Biochemist: The target is a predicted metal-binding protein from Acidaminococcaceae, possibly just one domain of it: MKKVAIIRCLDVSMRCVGASCMKSFNNRTVKFERYGDEKLELFAGLTCNGCGKTVENDEGLKKKLDRLAEEPVDVVHFSSCTNKKDKENPELKKRCPWVEKMKDYLEGKGVEVVYGTHH

The starting nanobody, numbered sequentially along its chain, is: QVQLVESGGGLVQAGGSLRLSCAASGFTVSDNNMAWYRQAPGKEREWVAAIFSVLGDIRYADSVKGRFTISRDNAKNTVYLQMNSLKPEDTAVYYCNVYVRQASGRKRQYWGQGTQVTVSA

The predicted pose of the binder on its target:
């Protein structure tokens, strides 16, 4: 059994319940297809702590990510909602820069990270 | 006991190639997250590449994308870093790294001794 966590965008979570992420996890679709017959436990669902927050400047975010690494969680999925529209090319989405910092932190703690859930 | 031994470093001219090896013992490379780091003189150790065990995903630092390739040979219990189009700024000691799950269920980090790579202009 592998432990999975899903990290969502805080801003989007103010108006979105995350149902598509949960459906993809429960039905093993899209970014969860790759697990095949592996038994999964959804250990945690959480958000970032807001734009501009990093493990260096936000103690709460550091505590949340350390908890995932300490357990340890086997894989962290960053929800598709963490992709942001590019200011110069609004039809394109690019990775949230604060999510990239969280990914680097988690990977440096030996946690496997995947971008995406239902996309 | 867990052991990592890097080899394959050396002196090479800019534009050249080297293949680093990390021979592992005391654990199975395909069951564990493996990474390469490097440390240039006077700088902090920096992450270079990783191969992850659950889904098999591979990651590269932006500075080496398209030039370096991480791979593993499960029969030899060895991880490789193929380095192409080398630049003087790639000069560093290269370290192999692993997180190995302990009996407690927690992972512990292990390092090799490193191998020197020197890229001349």
């Amino acid at each position: 059994m592998k432990k999975v966590a899903i990290i969502r965008c805080l801003d989007v979570s103010m108006r979105c319940v995350g149902a598509s992420c949960m459906k993809s996890f429960n039905n093993r679709t899209v970014k969860f297809e790759r697990y095949g017959d592996e038994k999964l436990e959804l250990f945690a669902g959480l958000t970032c702590n807001g734009c501009g927050k990093t493990v260096e400047n936000d103690e709460g975010l550091k505590k949340k990510l350390d908890r995932l690494a300490e357990e340890p969680v086997d894989v962290v999925h960053f929800s598709s909602c963490t992709n942001k529209k590019d200011k110069e090319n609004p039809e394109l989405k690019k990775r949230c820069p604060w999510v990239e910092k969280m990914k680097d932190y988690l990977e440096g703690k030996g946690v496997e990270v995947v971008y995406g859930t239902h996309h | 006991q867990v052991q990592l031994v890097e080899s394959g470093g050396g002196l090479v001219q800019a534009g050249g190639s080297l293949r680093l090896s990390c021979a592992a013992s005391g654990f199975t490379v395909s069951d564990n997250n493996m990474a390469w780091y490097r440390q240039a003189p006077g700088k902090e150790r920096e992450w270079v590449a990783a191969i992850f065990s659950v889904l098999g995903d591979i990651r590269y630092a932006d500075s080496v994308k398209g030039r370096f390739t991480i791979s593993r040979d499960n029969a030899k219990n060895t991880v490789y870093l193929q380095m192409n189009s080398l630049k003087p700024e790639d000069t560093a000691v290269y370290y192999c790294n692993v997180y190995v799950r302990q009996a407690s269920g927690r992972k512990r980090q292990y390092w090799g001794q490193g191998t020197q790579v020197t890229v001349s202009a």

Structural biologist: Every structure and binding outcome here is computed rather than measured.

Biochemist: Is Ser53Leu in the binder something I'd regret ordering?

Structural biologist: Probably; predicted binding gets much worse. Ser53, in CDR2, only grazes target Glu112, yet with leucine no reliable complex emerges. A small residue may be needed to shape the loop. The starting design remains our template, the best so far.

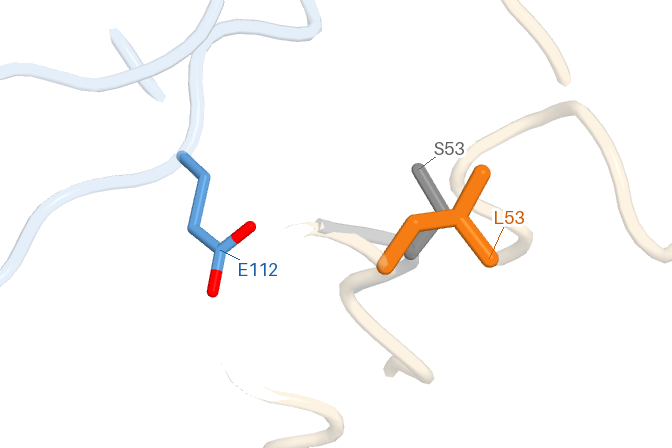
Ser53Leu beside target Glu112, with the old side chain gray, the new one orange and target residues blue. The close-ups each come from a single predicted structure, whose polar contacts are dashed; the text counts only contacts that most of the models share.

Biochemist: Is Arg101Asn likely to strengthen binding?

Structural biologist: No, it is predicted to weaken it, so the template stays. Arg101, in CDR3, forms a salt bridge with target Asp74, whereas the shorter, neutral asparagine merely brushes Asp74 and Pro72. Other contacts shift, but the lost charge pair is the likeliest cause.

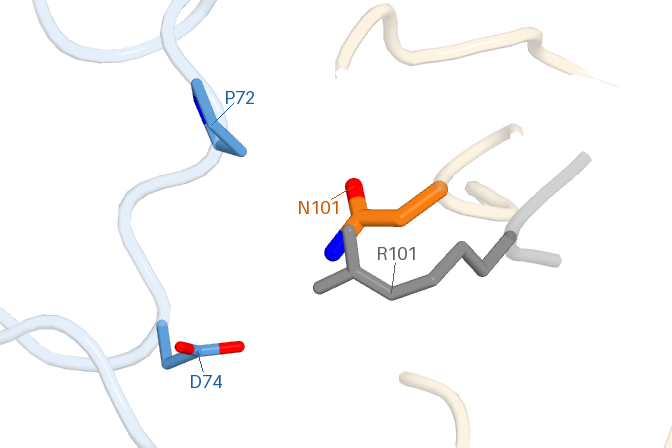
Arg101Asn with target Pro72 and Asp74.

Biochemist: Does predicted binding survive Gly56Asp + Arg106Gln intact?

Structural biologist: No, it weakens sharply, and the template stands. Gly56, in CDR2, lightly touches target Glu112, while Arg106, in CDR3, rests against target Glu70 and hydrogen-bonds to its backbone. The variant has no dependable pose. Aspartate might repel Glu112 or strain the loop, but neither mutation can be blamed separately.

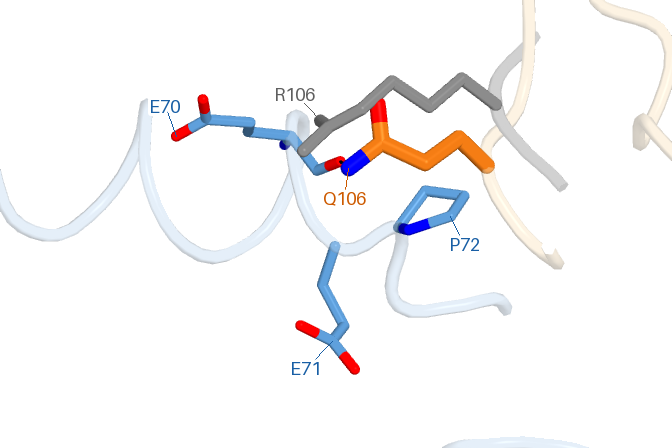
Arg106Gln with target Glu70, Glu71 and Pro72.

Biochemist: Does Gly105Asn make this a weaker binder in the predictions?

Structural biologist: Not weaker, just about equivalent. This CDR3 glycine skims target Pro72, and asparagine adds a hydrogen bond to the target's Glu71 backbone. That bond may only replace one with water. The template keeps glycine.

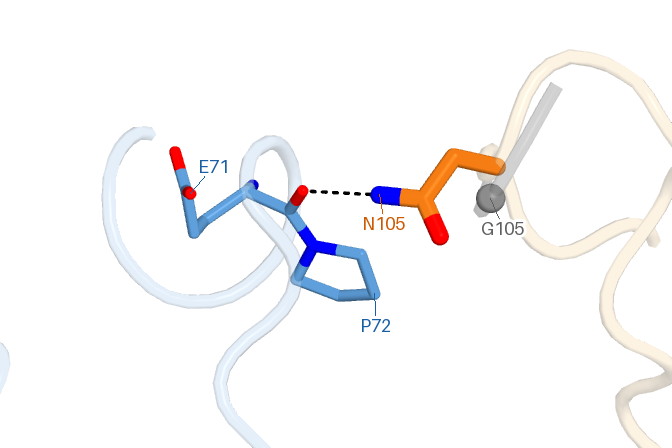
Gly105Asn with target Glu71 and Pro72.

Biochemist: What is the expected affinity change for Val54Thr + Lys107Arg?

Structural biologist: A predicted increase, making this the new template. In CDR2, the similarly shaped threonine preserves valine's packing against target Lys2, Tyr35 and Val75, and its backbone hydrogen bond to Glu112. In CDR3, arginine lies against target Pro72 as lysine does, but adds a hydrogen bond to the target's Gly110 backbone. That could explain the gain, though neither mutation appears alone.

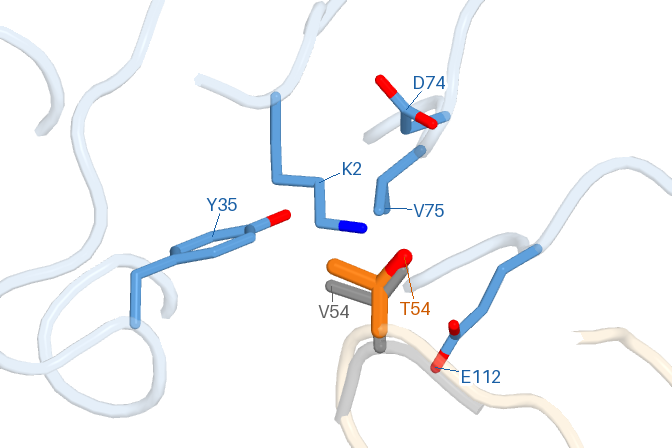
Val54Thr with target Lys2, Tyr35, Asp74, Val75 and Glu112.

Biochemist: Would I regret ordering Gly56Leu + Asp57Lys?

Structural biologist: Probably; modelled binding is far worse, so we keep the template. In CDR2, Gly56 grazes target Glu112, and Asp57 forms a salt bridge with target Arg34 while sitting near the like-charged Glu112. The variant finds no convincing pose. Leucine could crowd the loop, or lysine could repel Arg34.

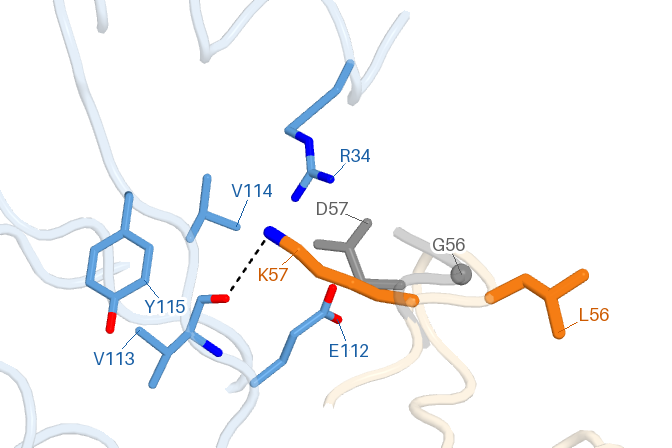
Gly56Leu + Asp57Lys with target Arg34 and Glu112 through Tyr115.

Biochemist: Is Ser53Arg + Leu55Ile likely to strengthen binding?

Structural biologist: No, it probably weakens it greatly, and the template is unchanged. Leu55, in CDR2, nestles against target Arg34, Tyr35 and Glu112, with a backbone hydrogen bond to Glu112. The variant yields no trustworthy complex. Enlarging the barely engaged Ser53 may be enough, as with leucine, so isoleucine's effect is unknown.

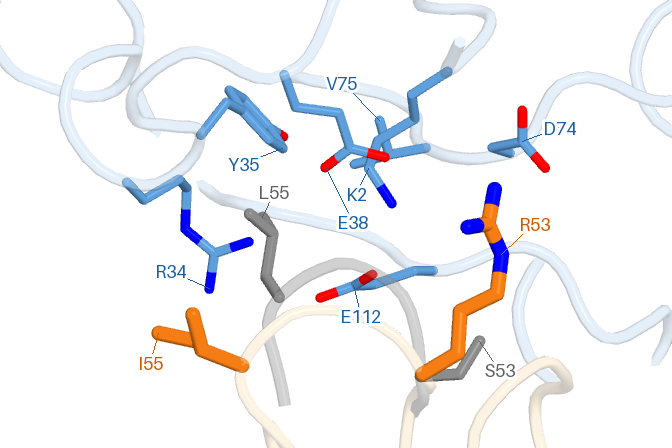
Ser53Arg + Leu55Ile with target residues including Arg34, Tyr35 and Glu112.

Biochemist: Does modelled binding survive Asp57Ser intact?

Structural biologist: Yes, and the prediction improves, so this becomes the template. The salt bridge to target Arg34 goes, but so does the negative charge beside target Glu112. Serine settles against Glu112 and hydrogen-bonds to it through both backbone and side chain. Binder Gly56 gains a backbone bond to Glu112, and binder Arg59 now packs against target Glu107. Relieving repulsion and adding these bonds apparently outweighs the salt bridge.

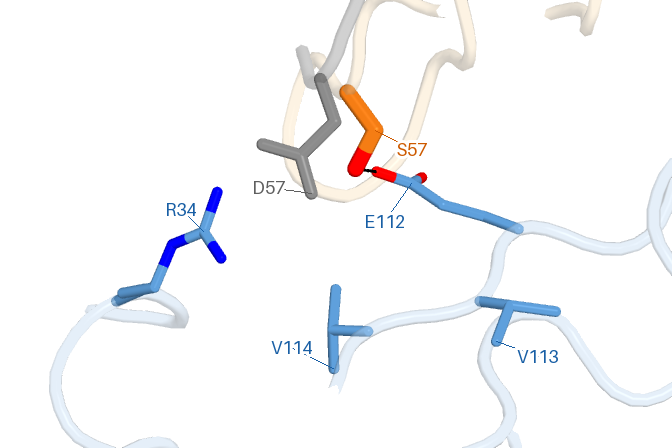
Asp57Ser with target Arg34, Glu112, Val113 and Val114.

Biochemist: Can you tell me whether Arg106Ala + Gln109Glu makes a weaker binder?

Structural biologist: Not weaker; predicted to be stronger, in fact, and both mutations enter the template. Arg106 by now only brushes target Glu70, and alanine makes no lasting contact. Neither does glutamine or glutamate at binder position 109, also in CDR3. Binder Arg107 gains packing against target Ala69 and a bond to its backbone, while binder Tyr99 loses its bond to the target's Gly108 backbone. The benefit may be indirect; the contacts don't settle it.

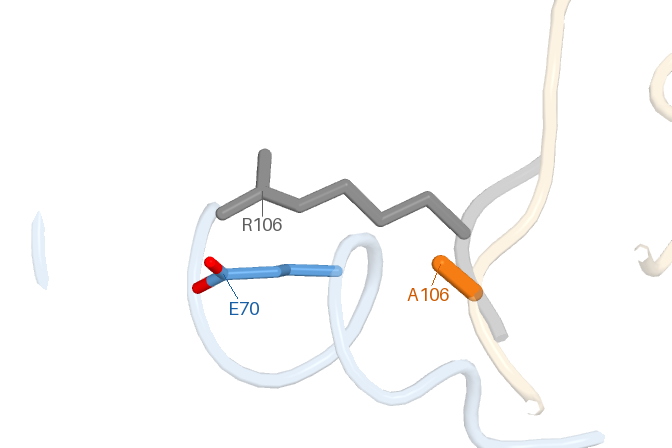
Arg106Ala beside target Glu70.

Biochemist: What affinity change is expected for Phe52Thr + Gly105Arg?

Structural biologist: A large predicted decrease, so the template holds. Phe52, in CDR2, spreads across target Glu107, Gly110, Val111 and Glu112, whereas binder Gly105 hardly touches target Glu71 and Pro72. No credible pose remains. I suspect the lost ring, since position 105 tolerates asparagine, but arginine could contribute.

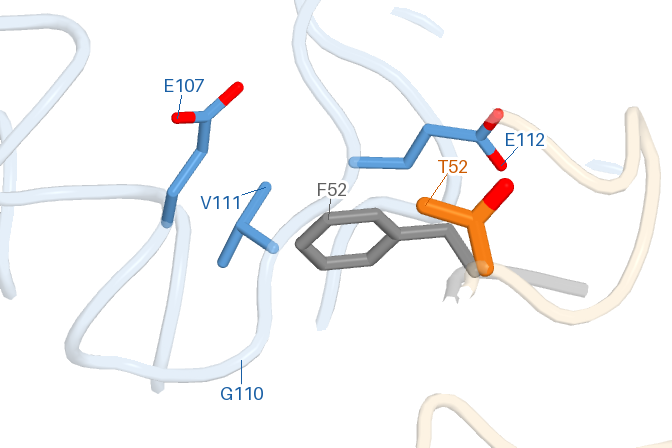
Phe52Thr, overlaid on the template's pose, with target Glu107, Gly110, Val111 and Glu112.

Biochemist: Is Ser53Asp + Tyr99Arg an order I'd regret?

Structural biologist: Probably; predicted binding drops steeply, and neither mutation is kept. Tyr99, in CDR3, lies against target Lys109 and Gly110, and Ser53 just reaches target Glu112. The variant docks unreliably. Each new residue would bring its charge near a like one, although position 53 may simply resist anything larger than serine.

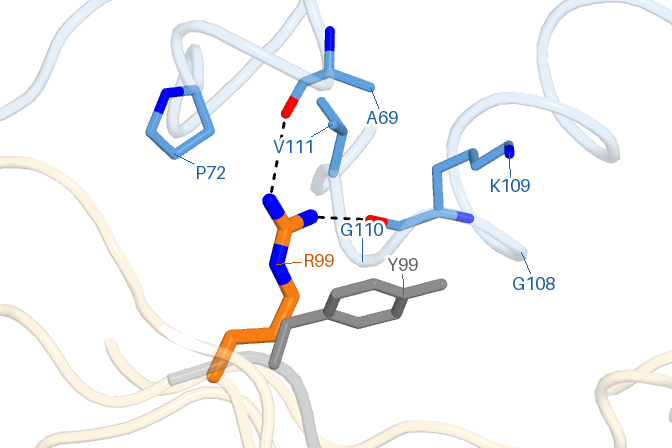
Tyr99Arg with target residues including Gly108, Lys109 and Gly110.

Biochemist: Is Phe52Ile + Arg107Phe likely to strengthen binding?

Structural biologist: No, the prediction is much weaker, leaving the template in place. Besides Phe52's broad contact, the template has Arg107 packing against target Ala69 and Pro72 and bonding to the target's Ala69 and Lys109 backbones. The variant has no well-defined pose. Isoleucine lacks a flat ring, and phenylalanine's side chain cannot donate hydrogen bonds; either loss could matter.

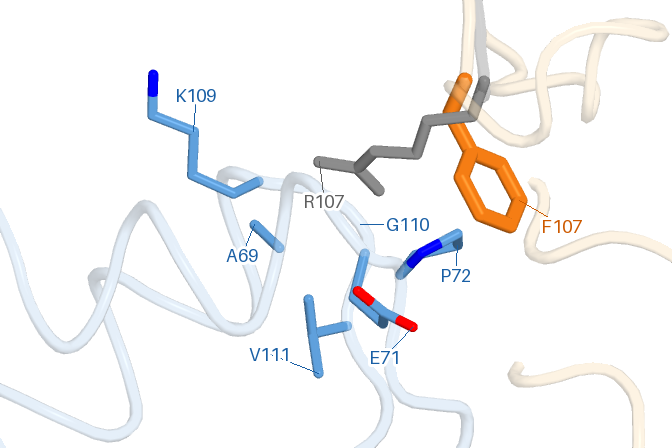
Arg107Phe, overlaid on the template's pose, with target residues including Ala69, Pro72 and Lys109.

Biochemist: Does predicted binding come through Leu55Tyr + Ser57Ala intact?

Structural biologist: No, it weakens greatly, and the template stays. Tyrosine retains leucine's backbone bonds to target Arg34 and Glu112 and most of its packing, but trades target Val75 for His77. Alanine keeps the backbone bond to Glu112 but loses the hydroxyl's. Binder Phe52 leaves target Gly110, and binder Arg107 shifts from target Ala69 to Val73 and Asp74. The ring may displace the binder, or the missing hydroxyl may loosen it.

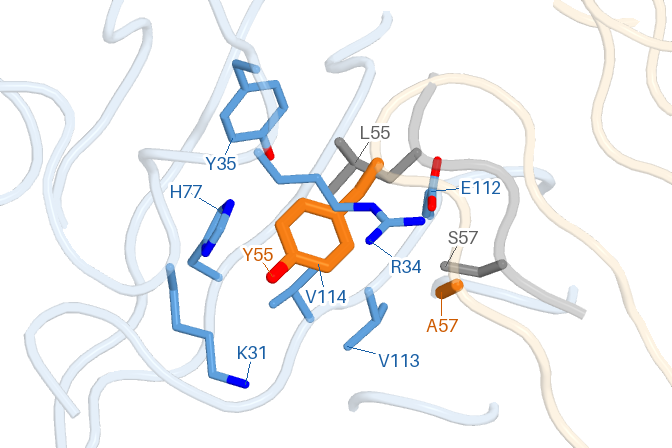
Leu55Tyr + Ser57Ala with target residues including Arg34, Tyr35, His77 and Glu112.

Biochemist: I wonder whether Leu55Arg makes this a weaker binder.

Structural biologist: Yes, far weaker by prediction, so the template keeps leucine. Leu55 sits among target Tyr35, Val75, Val114, Arg34 and Glu112, and with arginine no reliable complex forms. A long, positive side chain probably suits neither this largely hydrophobic patch nor the neighboring Arg34.

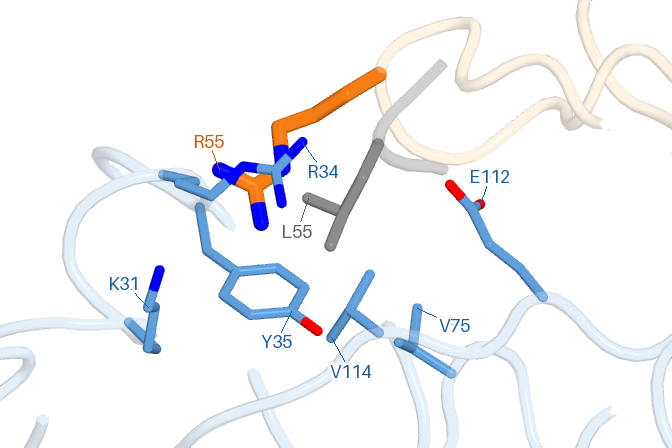
Leu55Arg, overlaid on the template's pose, with target residues including Arg34, Tyr35, Val75 and Val114.

Biochemist: What is the expected affinity change for Ser53Trp + Tyr99Ile?

Structural biologist: A large computed decrease, with the template unchanged. Ser53's slight touch on target Glu112 and Tyr99's packing against target Lys109 and Gly110 give way to an uncertain pose. Tryptophan fits the pattern of larger residues faring badly at 53, so we learn little about Tyr99 itself.

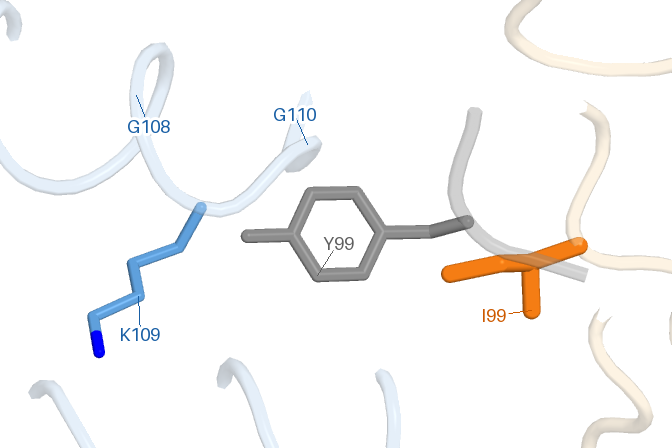
Tyr99Ile with target Gly108, Lys109 and Gly110.

Biochemist: Would I regret ordering Arg59Met?

Structural biologist: Probably; predicted binding is much worse, and the template keeps arginine. Arg59, in CDR2, forms a salt bridge with target Glu107, bonds to the target's Val113 backbone, and packs against Glu107 and the like-charged Lys103. Methionine gives no dependable pose. It would remove that repulsion, but the polar interactions seem to matter more.

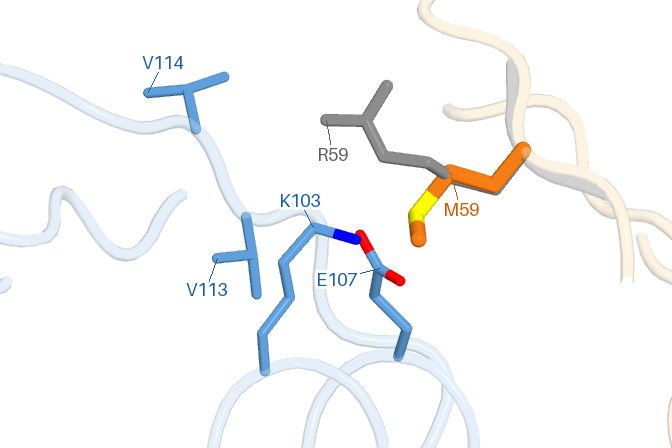
Arg59Met, overlaid on the template's pose, with target Lys103, Glu107, Val113 and Val114.

Biochemist: Is Leu55Phe likely to strengthen binding?

Structural biologist: No, it is predicted to weaken it greatly, and it is not kept. Phenylalanine retains leucine's contacts and adds target His77. However, binder Ser57 loses its packing and backbone bond with target Glu112, and binder Phe52 leaves target Gly110. As with tyrosine, the ring may gain a contact by pushing its neighbors out of place.

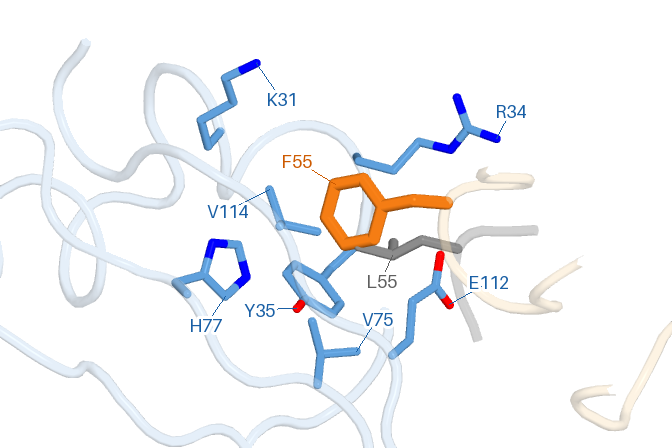
Leu55Phe with target residues including Arg34, Tyr35, Val75, His77 and Glu112.

Biochemist: Which design comes out best overall?

Structural biologist: The template carrying Val54Thr + Asp57Ser + Arg106Ala + Lys107Arg + Gln109Glu. It has a confidently modelled interface and is predicted to bind far better than the starting design: QVQLVESGGGLVQAGGSLRLSCAASGFTVSDNNMAWYRQAPGKEREWVAAIFSTLGSIRYADSVKGRFTISRDNAKNTVYLQMNSLKPEDTAVYYCNVYVRQASGARREYWGQGTQVTVSA

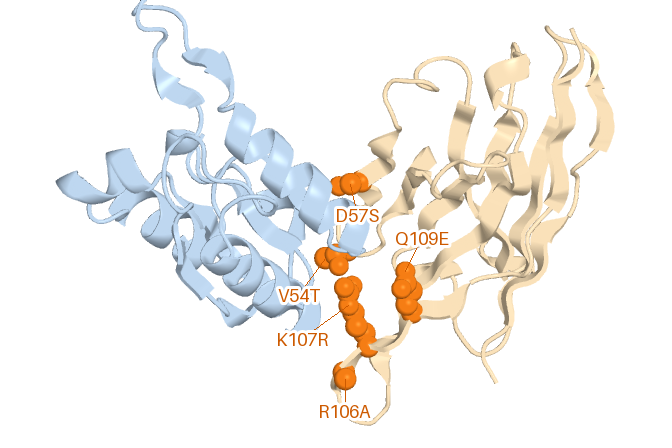
The final complex, with the target pale blue, the binder pale orange and side chains that differ from the start as orange spheres.

Biochemist: What does this target want from a binder?

Structural biologist: The predictions favor a CDR2 whose backbone, from 54 through 57, hydrogen-bonds to the target's strand at Glu112. They favor small, neutral serine at 57, leucine at 55 against the target's Tyr35, Val75 and Val114, and threonine or valine at 54. Arginines at binder positions 59 and 101 pair with target Glu107 and Asp74.

With less certainty, since they change only in pairs, the predictions favor glycine at 56, aromatic rings at 52 and 99 near target Gly110, and arginine at 107 to bond with the target's backbone. Binder Asn33 and Tyr37 also bond to that backbone, but are never varied.

They argue against enlarging Ser53, placing a ring or arginine at 55, putting a negative charge beside target Glu112, or giving up the salt bridges from Arg59 and Arg101. An added contact is not favored when it comes at the cost of CDR2's fit.